Fitting a nanobody to the replication initiator DnaA

The site on the chromosomal replication initiator protein DnaA poses a mixed chemical problem. Leucines, isoleucines and a phenylalanine lie beside a strand's backbone, with lysines and asparagines nearby. A binder must cover the greasy side chains without leaving buried polar groups unpaired. All structures and binding effects described here come from prediction, and none from laboratory measurement.

The target sequence is: MKSINKNQTFENFSVNDGNAWALTALKTVIKDKNYYNPVYIYGEEGVGKSHLLNATNNALLSEQNQVILLSAENLTNHLVENLTYSEFDYILIDDLNLMPKDIILEEQLAMLIEKNKKQLIISSTVTPKDLEVSSKLQERLQWGLTTSMTP

The starting nanobody sequence is: EVQLVESGGGLVQAGDSLRLSCTASGRIRRYYTMAWFRQAPGKEREFVSVIDTFFRSTDYADSVRGRFSISADSAKNTVYLQMNSLKPEDTAVYYCAVSDTVSDTLSPDEDFFDHWGQGTQVTVSS

Predicted structure:
């Protein structure tokens, strides 16, 4: 069970050569919504992906943005449809590799990306190409910036 | 700045019921996650209940499950706590709290909540 951690900030994140690009991308879309959309960061467990998502959430809230932070394992097509028409401008999705296998959910997520009205920030353990999802969704996930994180 | 005002506390007998309410005002945003905590004399503040009106989910501390019921009116930014079958050990100052974070995970941790009321006293005599 993943927990939200309000104490995880950009200020206490340990920057290194393996994560600097991901950090820069996240800071960019916080200041300039849709500059990269989606921002897809991937890497093995423990490299700091959840820390960066929590830090992004905290930074967006401090700037009065409408943000929602989700675990991909809890996604449903109904939720994604509701997000499309919601007040949230930033949608953070942790561990997309754990998304339920559901072709309707995959289509709804692809459509959310296509509309390009919500900033998506997505973490995963694998690249979009290695996700067990439709080729359409794999392609849509790569429309913005895809970057790795290493120890 | 958001301000939270609790009401409904008081002195009651064991077995009685009380209903607490808390309204957020001065808000810049809608609050989806709202909670009640309590602090008995000489003890740490503890989680009582949480509700999320976006995901329509609730959770309770084991000590109150089945006796207390949380509800909310999101249009009014108001959260309620219905407290039934009150016991002397329920005696505490009750605080409402809200979070700026919107997430699919309910958290009982104080650190999840960003804004707190001043508290309302509930005293349950034997």
């Amino acid at each position: 069970m993943k927990s939200i951690n309000k104490n995880q900030t950009f200020e206490n994140f340990s920057v290194n050569d393996g994560n600097a690009w991901a950090l820069t991308a996240l800071k960019t879309v916080i200041k300039d919504k849709n500059y990269y959309n989606p921002v897809y960061i991937y890497g093995e467990e423990g490299v700091g992906k959840s820390h960066l998502l929590n830090a992004t959430n905290n930074a967006l809230l401090s700037e009065q943005n409408q943000v929602i932070l989700l675990s991909a394992e809890n996604l449903t097509n109904h939720l994604v449809e509701n997000l499309t028409y919601s007040e949230f401008d930033y949608i953070l999705i942790d561990d997309l590799n754990l998304m339920p296998k559901d072709i309707i959910l995959e289509e709804q997520l692809a459509m959310l990306i296509e509309k390009n009205k919500k900033q998506l920030i997505i973490s995963s353990t694998v690249t979009p190409k290695d996700l067990e999802v439709s080729s359409k969704l794999q392609e849509r996930l790569q429309w913005g910036l895809t970057t790795s994180m290493t120890p | 700045e958001v301000q939270l005002v609790e009401s409904g506390g008081g002195l009651v007998q064991a077995g009685d019921s009380l209903r607490l309410s808390c309204t957020a005002s001065g808000r810049i945003r809608r609050y989806y996650t709202m909670a009640w905590f309590r602090q008995a004399p000489g003890k740490e503040r503890e989680f009582v209940s949480v509700i999320d009106t976006f995901f329509r989910s609730t959770d309770y501390a084991d000590s109150v499950r089945g006796r207390f019921s949380i509800s909310a009116d999101s249009a009014k930014n108001t959260v309620y706590l219905q407290m039934n079958s009150l016991k002397p050990e329920d005696t505490a100052v009750y605080y409402c709290a809200v979070s700026d974070t919107v997430s699919d995970t309910l958290s009982p941790d104080e650190d999840f909540f960003d804004h707190w009321g001043q508290g309302t006293q509930v005293t349950v005599s034997s």

Residues are numbered sequentially along each chain, without an antibody numbering scheme. Initially, the binder's F54 and F55 in CDR2 cover a hydrophobic patch around target I68 and L79, while CDR3 runs along the strand at target L69 and reaches target I4 and K6. Every substitution is in the binder, and each trial is compared with the parent sequence, the best design so far.

In trial 1, D104G/D111A is predicted to be strongly affinity-lowering. In the parent, CDR3 residue D104 rests against target L70 and hydrogen-bonds to target N74 and the S71 backbone, while D111 only grazes the target. The variant has no reliable docked structure. Losing the D104 side chain is the likelier cause, though the substitutions are not tested separately.

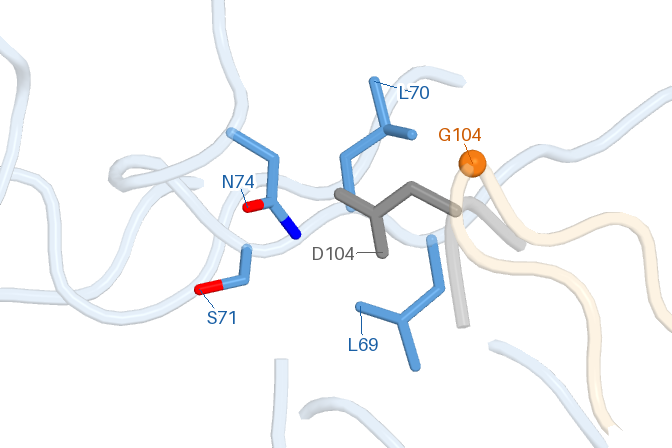
D104G is shown near target L69, L70, S71 and N74, with the old side chain gray, the new one orange and target residues blue. The close-ups each come from a single predicted structure, whose polar contacts are dashed; the text follows the consensus of the predictions, so the two can differ.

In trial 2, predicted affinity after T101Y/T105E improves, and both CDR3 substitutions are carried forward. T101 touches target I4 and hydrogen-bonds to K6. The larger tyrosine reaches target I4, K6, N58 and L61 and hydrogen-bonds to N58, while position 105 stays peripheral. A ring with a polar tip plausibly suits this mixed surface, enough to offset lost hydrogen bonds from binder S99 and V102.

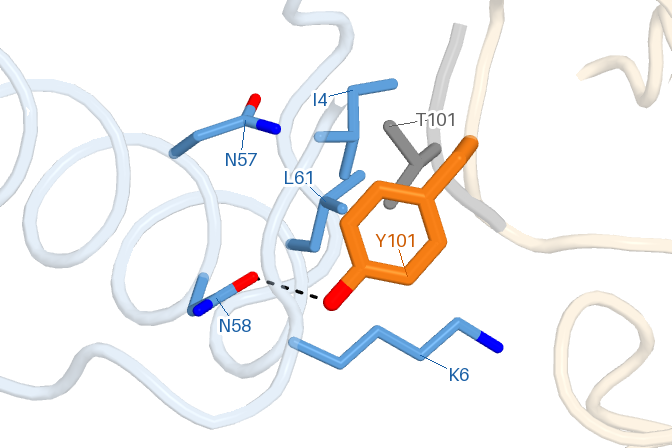
T101Y is shown with target I4, K6, N57, N58 and L61.

In trial 3, R56G/S107F/F112L raises computed affinity over the parent and replaces it. In CDR3, F107 meets target I4 where serine made no lasting contact, and L112 lies against target I4 and K6 where phenylalanine made a backbone hydrogen bond to K6. Position 56 in CDR2 stays free of the target. Better burial of target I4 may explain the gain, along with the return of the backbone bond between binder V102 and target L69.

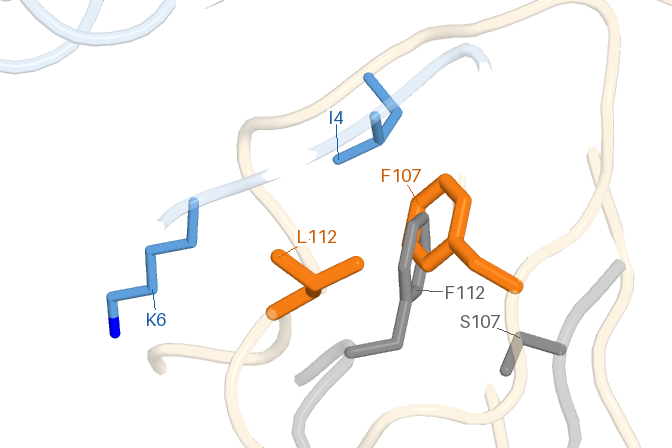
F112L and S107F are shown with target I4 and K6.

In trial 4, the expected effect of F54L/V102T on affinity is severely detrimental. The parent's F54 spans target I68, L79, N82, L83 and F88, and its V102 sits against I68 and F88. The variant cannot be placed with confidence. Leucine covers less surface and threonine brings a hydroxyl among hydrocarbons, so either could be responsible.

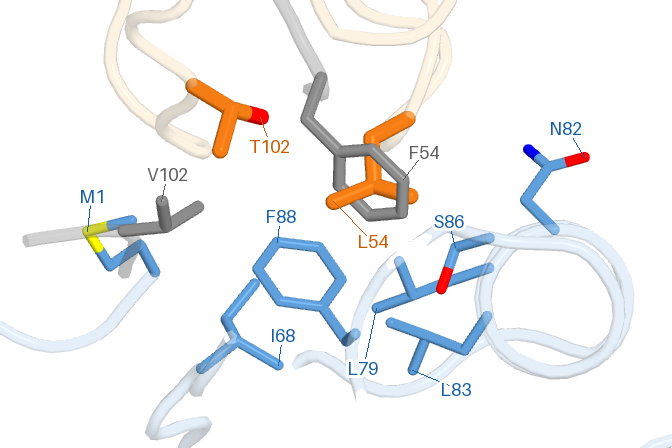
F54L and V102T are shown with target M1, I68, L79, N82, L83, S86 and F88.

In trial 5, the F54H/D100I/D111E variant is dropped, as it is predicted to bind much more weakly. H54 hydrogen-bonds to target N82 and still touches F88, but gives up I68, L79 and L83. Position 100 stays on target L61, and E111 adds a salt bridge to target K2. The new polar contacts apparently cannot repay the lost hydrophobic packing.

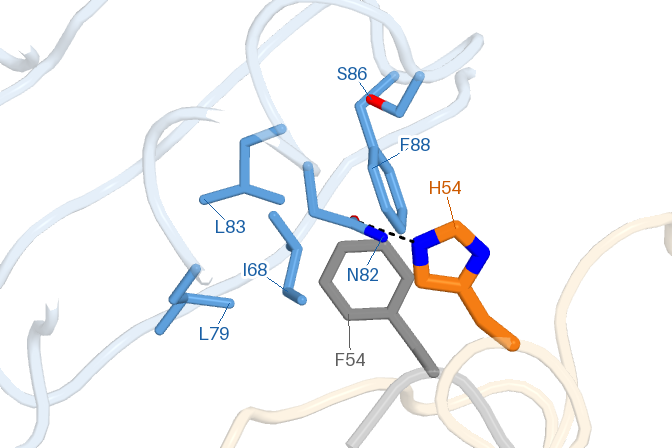
F54H is shown with target I68, L79, N82, L83, S86 and F88.

In trial 6, Y101P/L112P is modelled as sharply affinity-lowering. The parent's Y101 covers target I4, N57, N58 and L61, and its L112 touches I4 and K6, but no trustworthy complex emerges for the variant. Proline has little reach, lacks a backbone NH and restricts the chain, so two of them may distort CDR3.

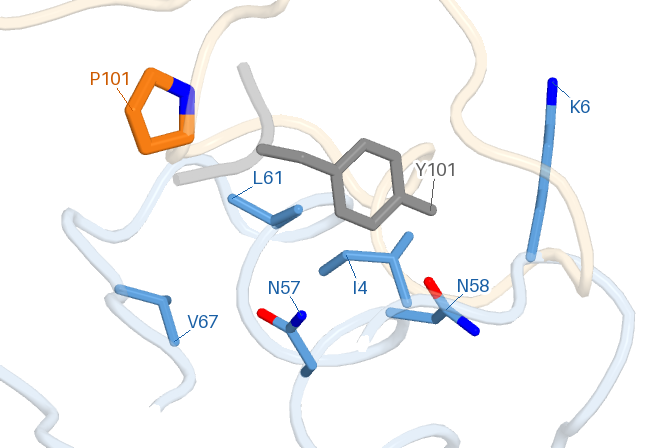
Y101P is shown, with the variant laid onto the parent's pose, beside target I4, K6, N57, N58, L61 and V67.

In trial 7, predicted affinity after R29S/Y101I/L112F is greatly reduced. In CDR1, R29 hydrogen-bonds to target Q66, which serine scarcely reaches. I101 touches target I4, K6 and L61 but loses N57 and N58, and F112 trades leucine's packing for a backbone bond to target K6. Binder V102 also loses its bond to target L69, so the damage may be spread across several places.

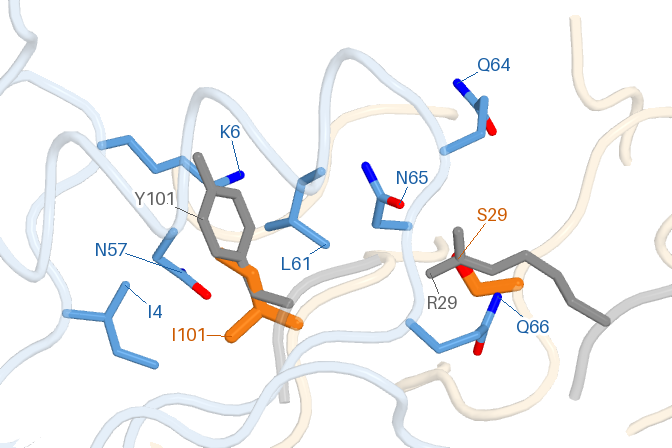
Y101I and R29S are shown with target I4, K6, N57, L61, Q64, N65 and Q66.

In trial 8, D104V/E105L leaves computed affinity far below the parent's. Valine makes neither of aspartate's hydrogen bonds, to target N74 and the S71 backbone, and only brushes target L70 and L79. Position 105 is marginal before and after. Together with trial 1, this suggests that position 104 needs a hydrogen-bond acceptor.

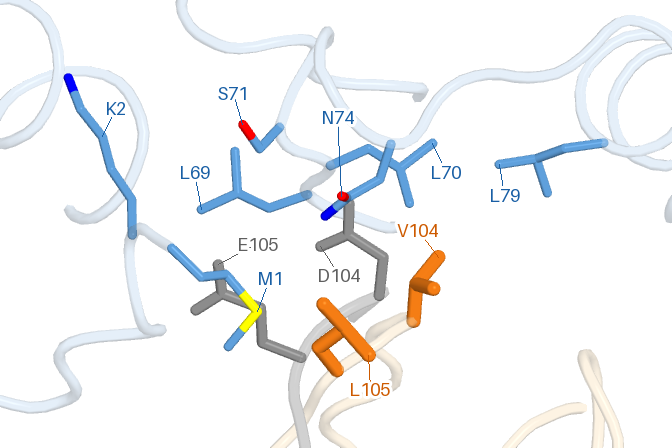
D104V and E105L are shown with target M1, K2, L69, L70, S71, N74 and L79.

In trial 9, the expected effect of S103N/E105R/F107W is strongly detrimental. N103 still touches target I4 but lacks serine's hydrogen bond to the target L69 backbone. W107 loses phenylalanine's contact with target I4, and R105 remains at the fringe. The larger side chains at 103 and 107 may simply not fit.

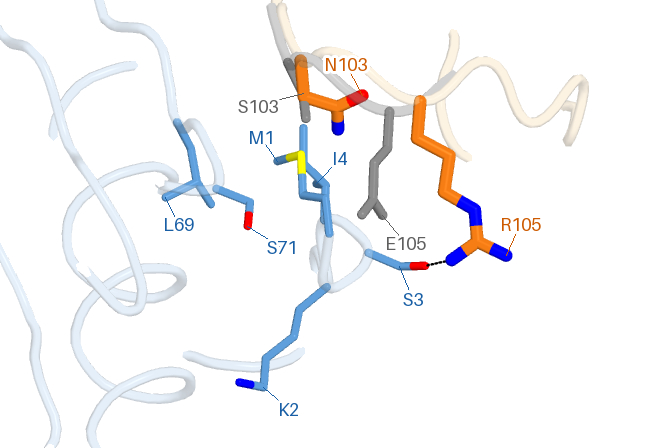
S103N and E105R are shown with target M1, K2, S3, I4, L69 and S71.

In trial 10, the Y31I/P108T variant is predicted to bind better and becomes the parent. Neither position 31 in CDR1 nor 108 in CDR3 contacts the target consistently, before or after. Binder E105 gains contact with target M1, while R29 loses its hydrogen bond to target Q66 and L112 leaves target K6. These shifts do not explain the gain.

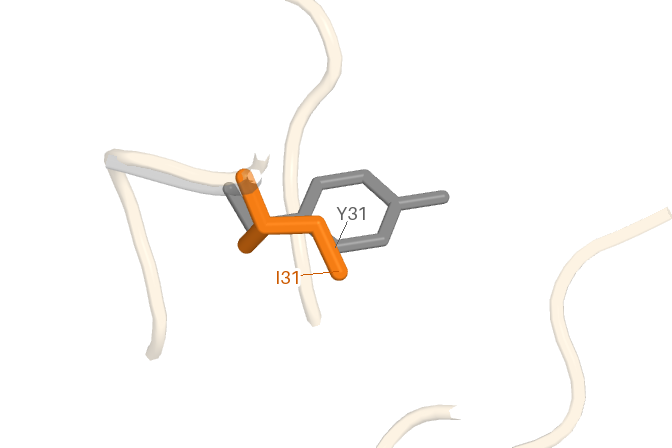
Y31I is shown, with no target residue close enough to draw.

In trial 11, M34V/D111E is predicted to be roughly affinity-preserving, and the parent stays. Position 34 in CDR1 makes no steady target contact as either residue. Both acids at 111 hydrogen-bond to target K6 through the backbone, which may be why side-chain length matters little.

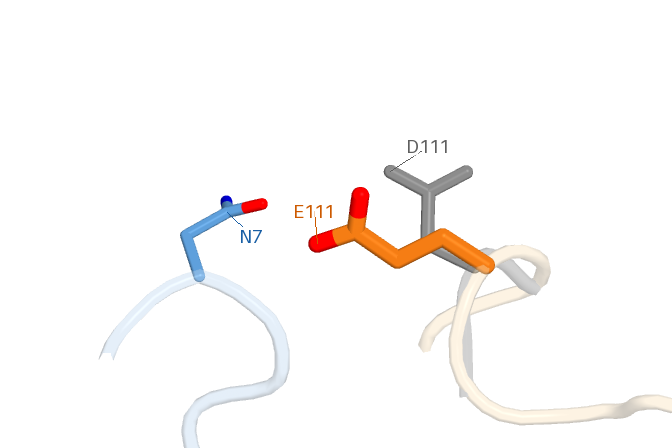
D111E is shown with target N7.

In trial 12, predicted affinity after D52N/D100N/D111E improves, and all three are carried forward. Position 52 in CDR2 remains out of contact, N100 lies on target L61 as aspartate did, and E111 retains the bond to target K6. The contacts offer no explanation. Removing two negative charges may lower the cost of shedding water on binding, but that is conjecture.

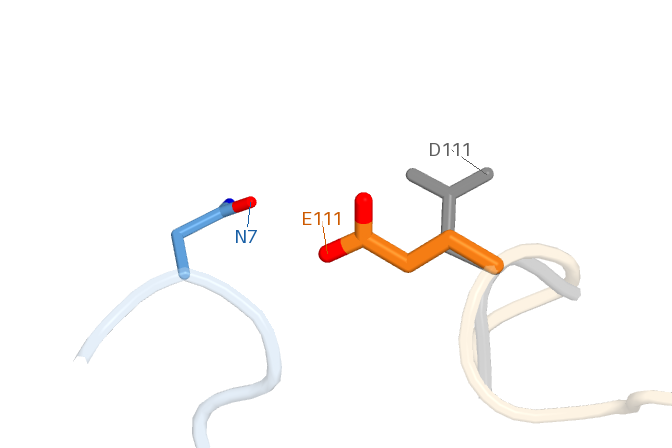
D111E is shown beside target N7.

In trial 13, R29Y/Y101I/L112F puts computed affinity far beneath the parent's. R29 now hydrogen-bonds to target Q64 and the L61 backbone, and tyrosine does neither. I101 again loses target N57 and N58. F112 adds contact with target K6 and binder D114 forms a salt bridge to it, but these gains seem too small to replace the reach of arginine and tyrosine.

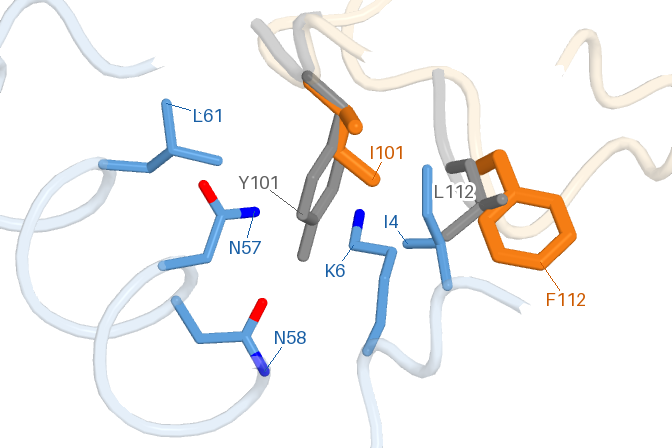
Y101I and L112F are shown with target I4, K6, N57, N58 and L61.

In trial 14, the expected effect of V102I/L112D is highly detrimental. The parent's V102 fits against target I68 and F88 while pairing with the L69 backbone, and its L112 touches target I4. The variant finds no dependable binding position. Isoleucine may crowd a snug space, or aspartate may bring charge too close to target I4.

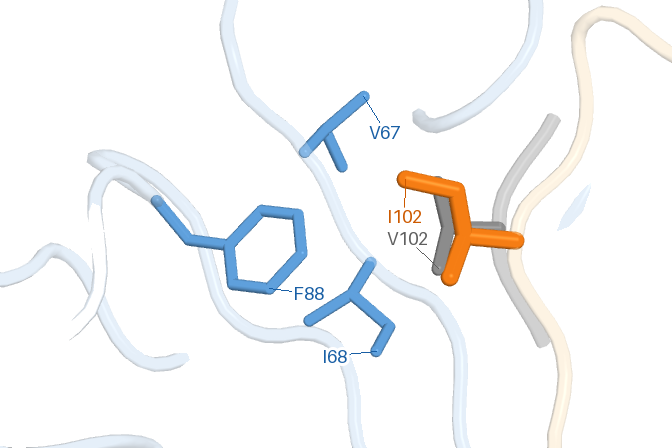
V102I is shown with target V67, I68 and F88.

In trial 15, the F54Y/F55W/Y101V variant is set aside, with much weaker predicted binding. Y54 hydrogen-bonds to target N82, but keeps only L79 from phenylalanine's broad footprint. W55 shifts from target I68 to L70 while holding L79, and V101 loses target N57 and N58. As with histidine, a polar group at 54 seems to cost packing, though the other substitutions may share the blame.

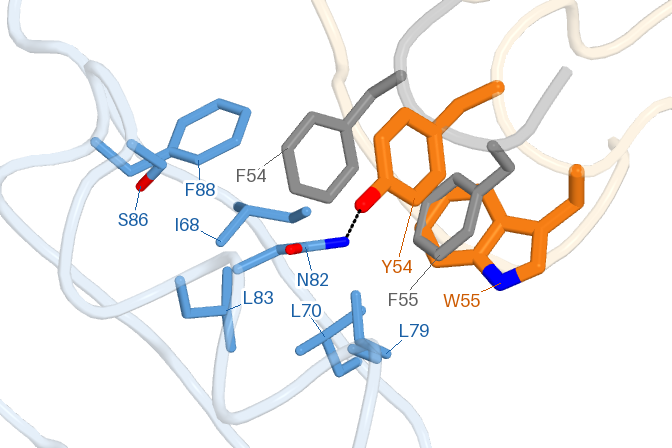
F54Y and F55W are shown with target I68, L70, L79, N82, L83, S86 and F88.

In trial 16, V102I/D104L/L112A is modelled as heavily affinity-lowering, and no credible docked structure results. It enlarges the valine against target I68 and F88, removes the carboxylate serving target S71 and N74, and shortens the leucine on target I4. Any of these could account for the loss.

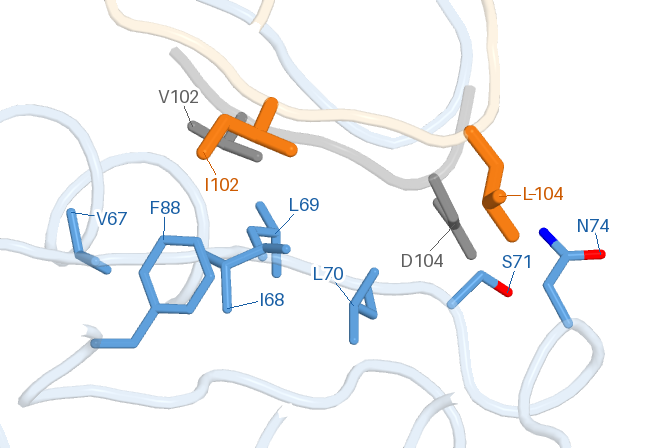
V102I and D104L are shown with target V67, I68, L69, L70, S71, N74 and F88.

The best design comes from trial 12 and combines Y31I/D52N/R56G/D100N/T101Y/T105E/S107F/P108T/D111E/F112L. Its interface is confidently modelled, and it is predicted to bind far better than the starting nanobody.

Its sequence is: EVQLVESGGGLVQAGDSLRLSCTASGRIRRIYTMAWFRQAPGKEREFVSVINTFFGSTDYADSVRGRFSISADSAKNTVYLQMNSLKPEDTAVYYCAVSNYVSDELFTDEELFDHWGQGTQVTVSS

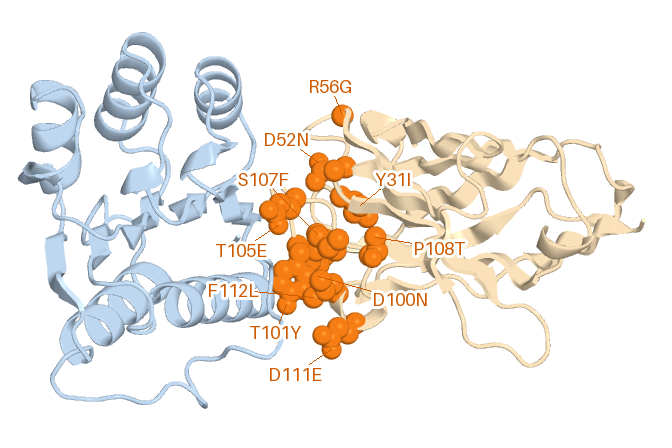
The final complex is shown with the target pale blue, the binder pale orange and side chains that differ from the start as orange spheres.

For this target, the predictions favor phenylalanines at binder positions 54 and 55 over the patch around target I68 and L79, with valine at 102 against target I68 and F88. Along the strand they favor a small hydroxyl at 103 for the target L69 backbone and aspartate at 104 for target S71 and N74. They also favor tyrosine at 101 reaching target N58 and L61, hydrophobic F107 and L112 on target I4, and a long hydrogen-bond donor, R29, near target Q64.

The predictions argue against polar rings at 54, smaller or nonpolar-only replacements for Y101, nonpolar residues at 104, extra bulk at 102 or 103, and prolines at 101 and 112. Because every trial combines substitutions, these preferences are inferences from groups of changes.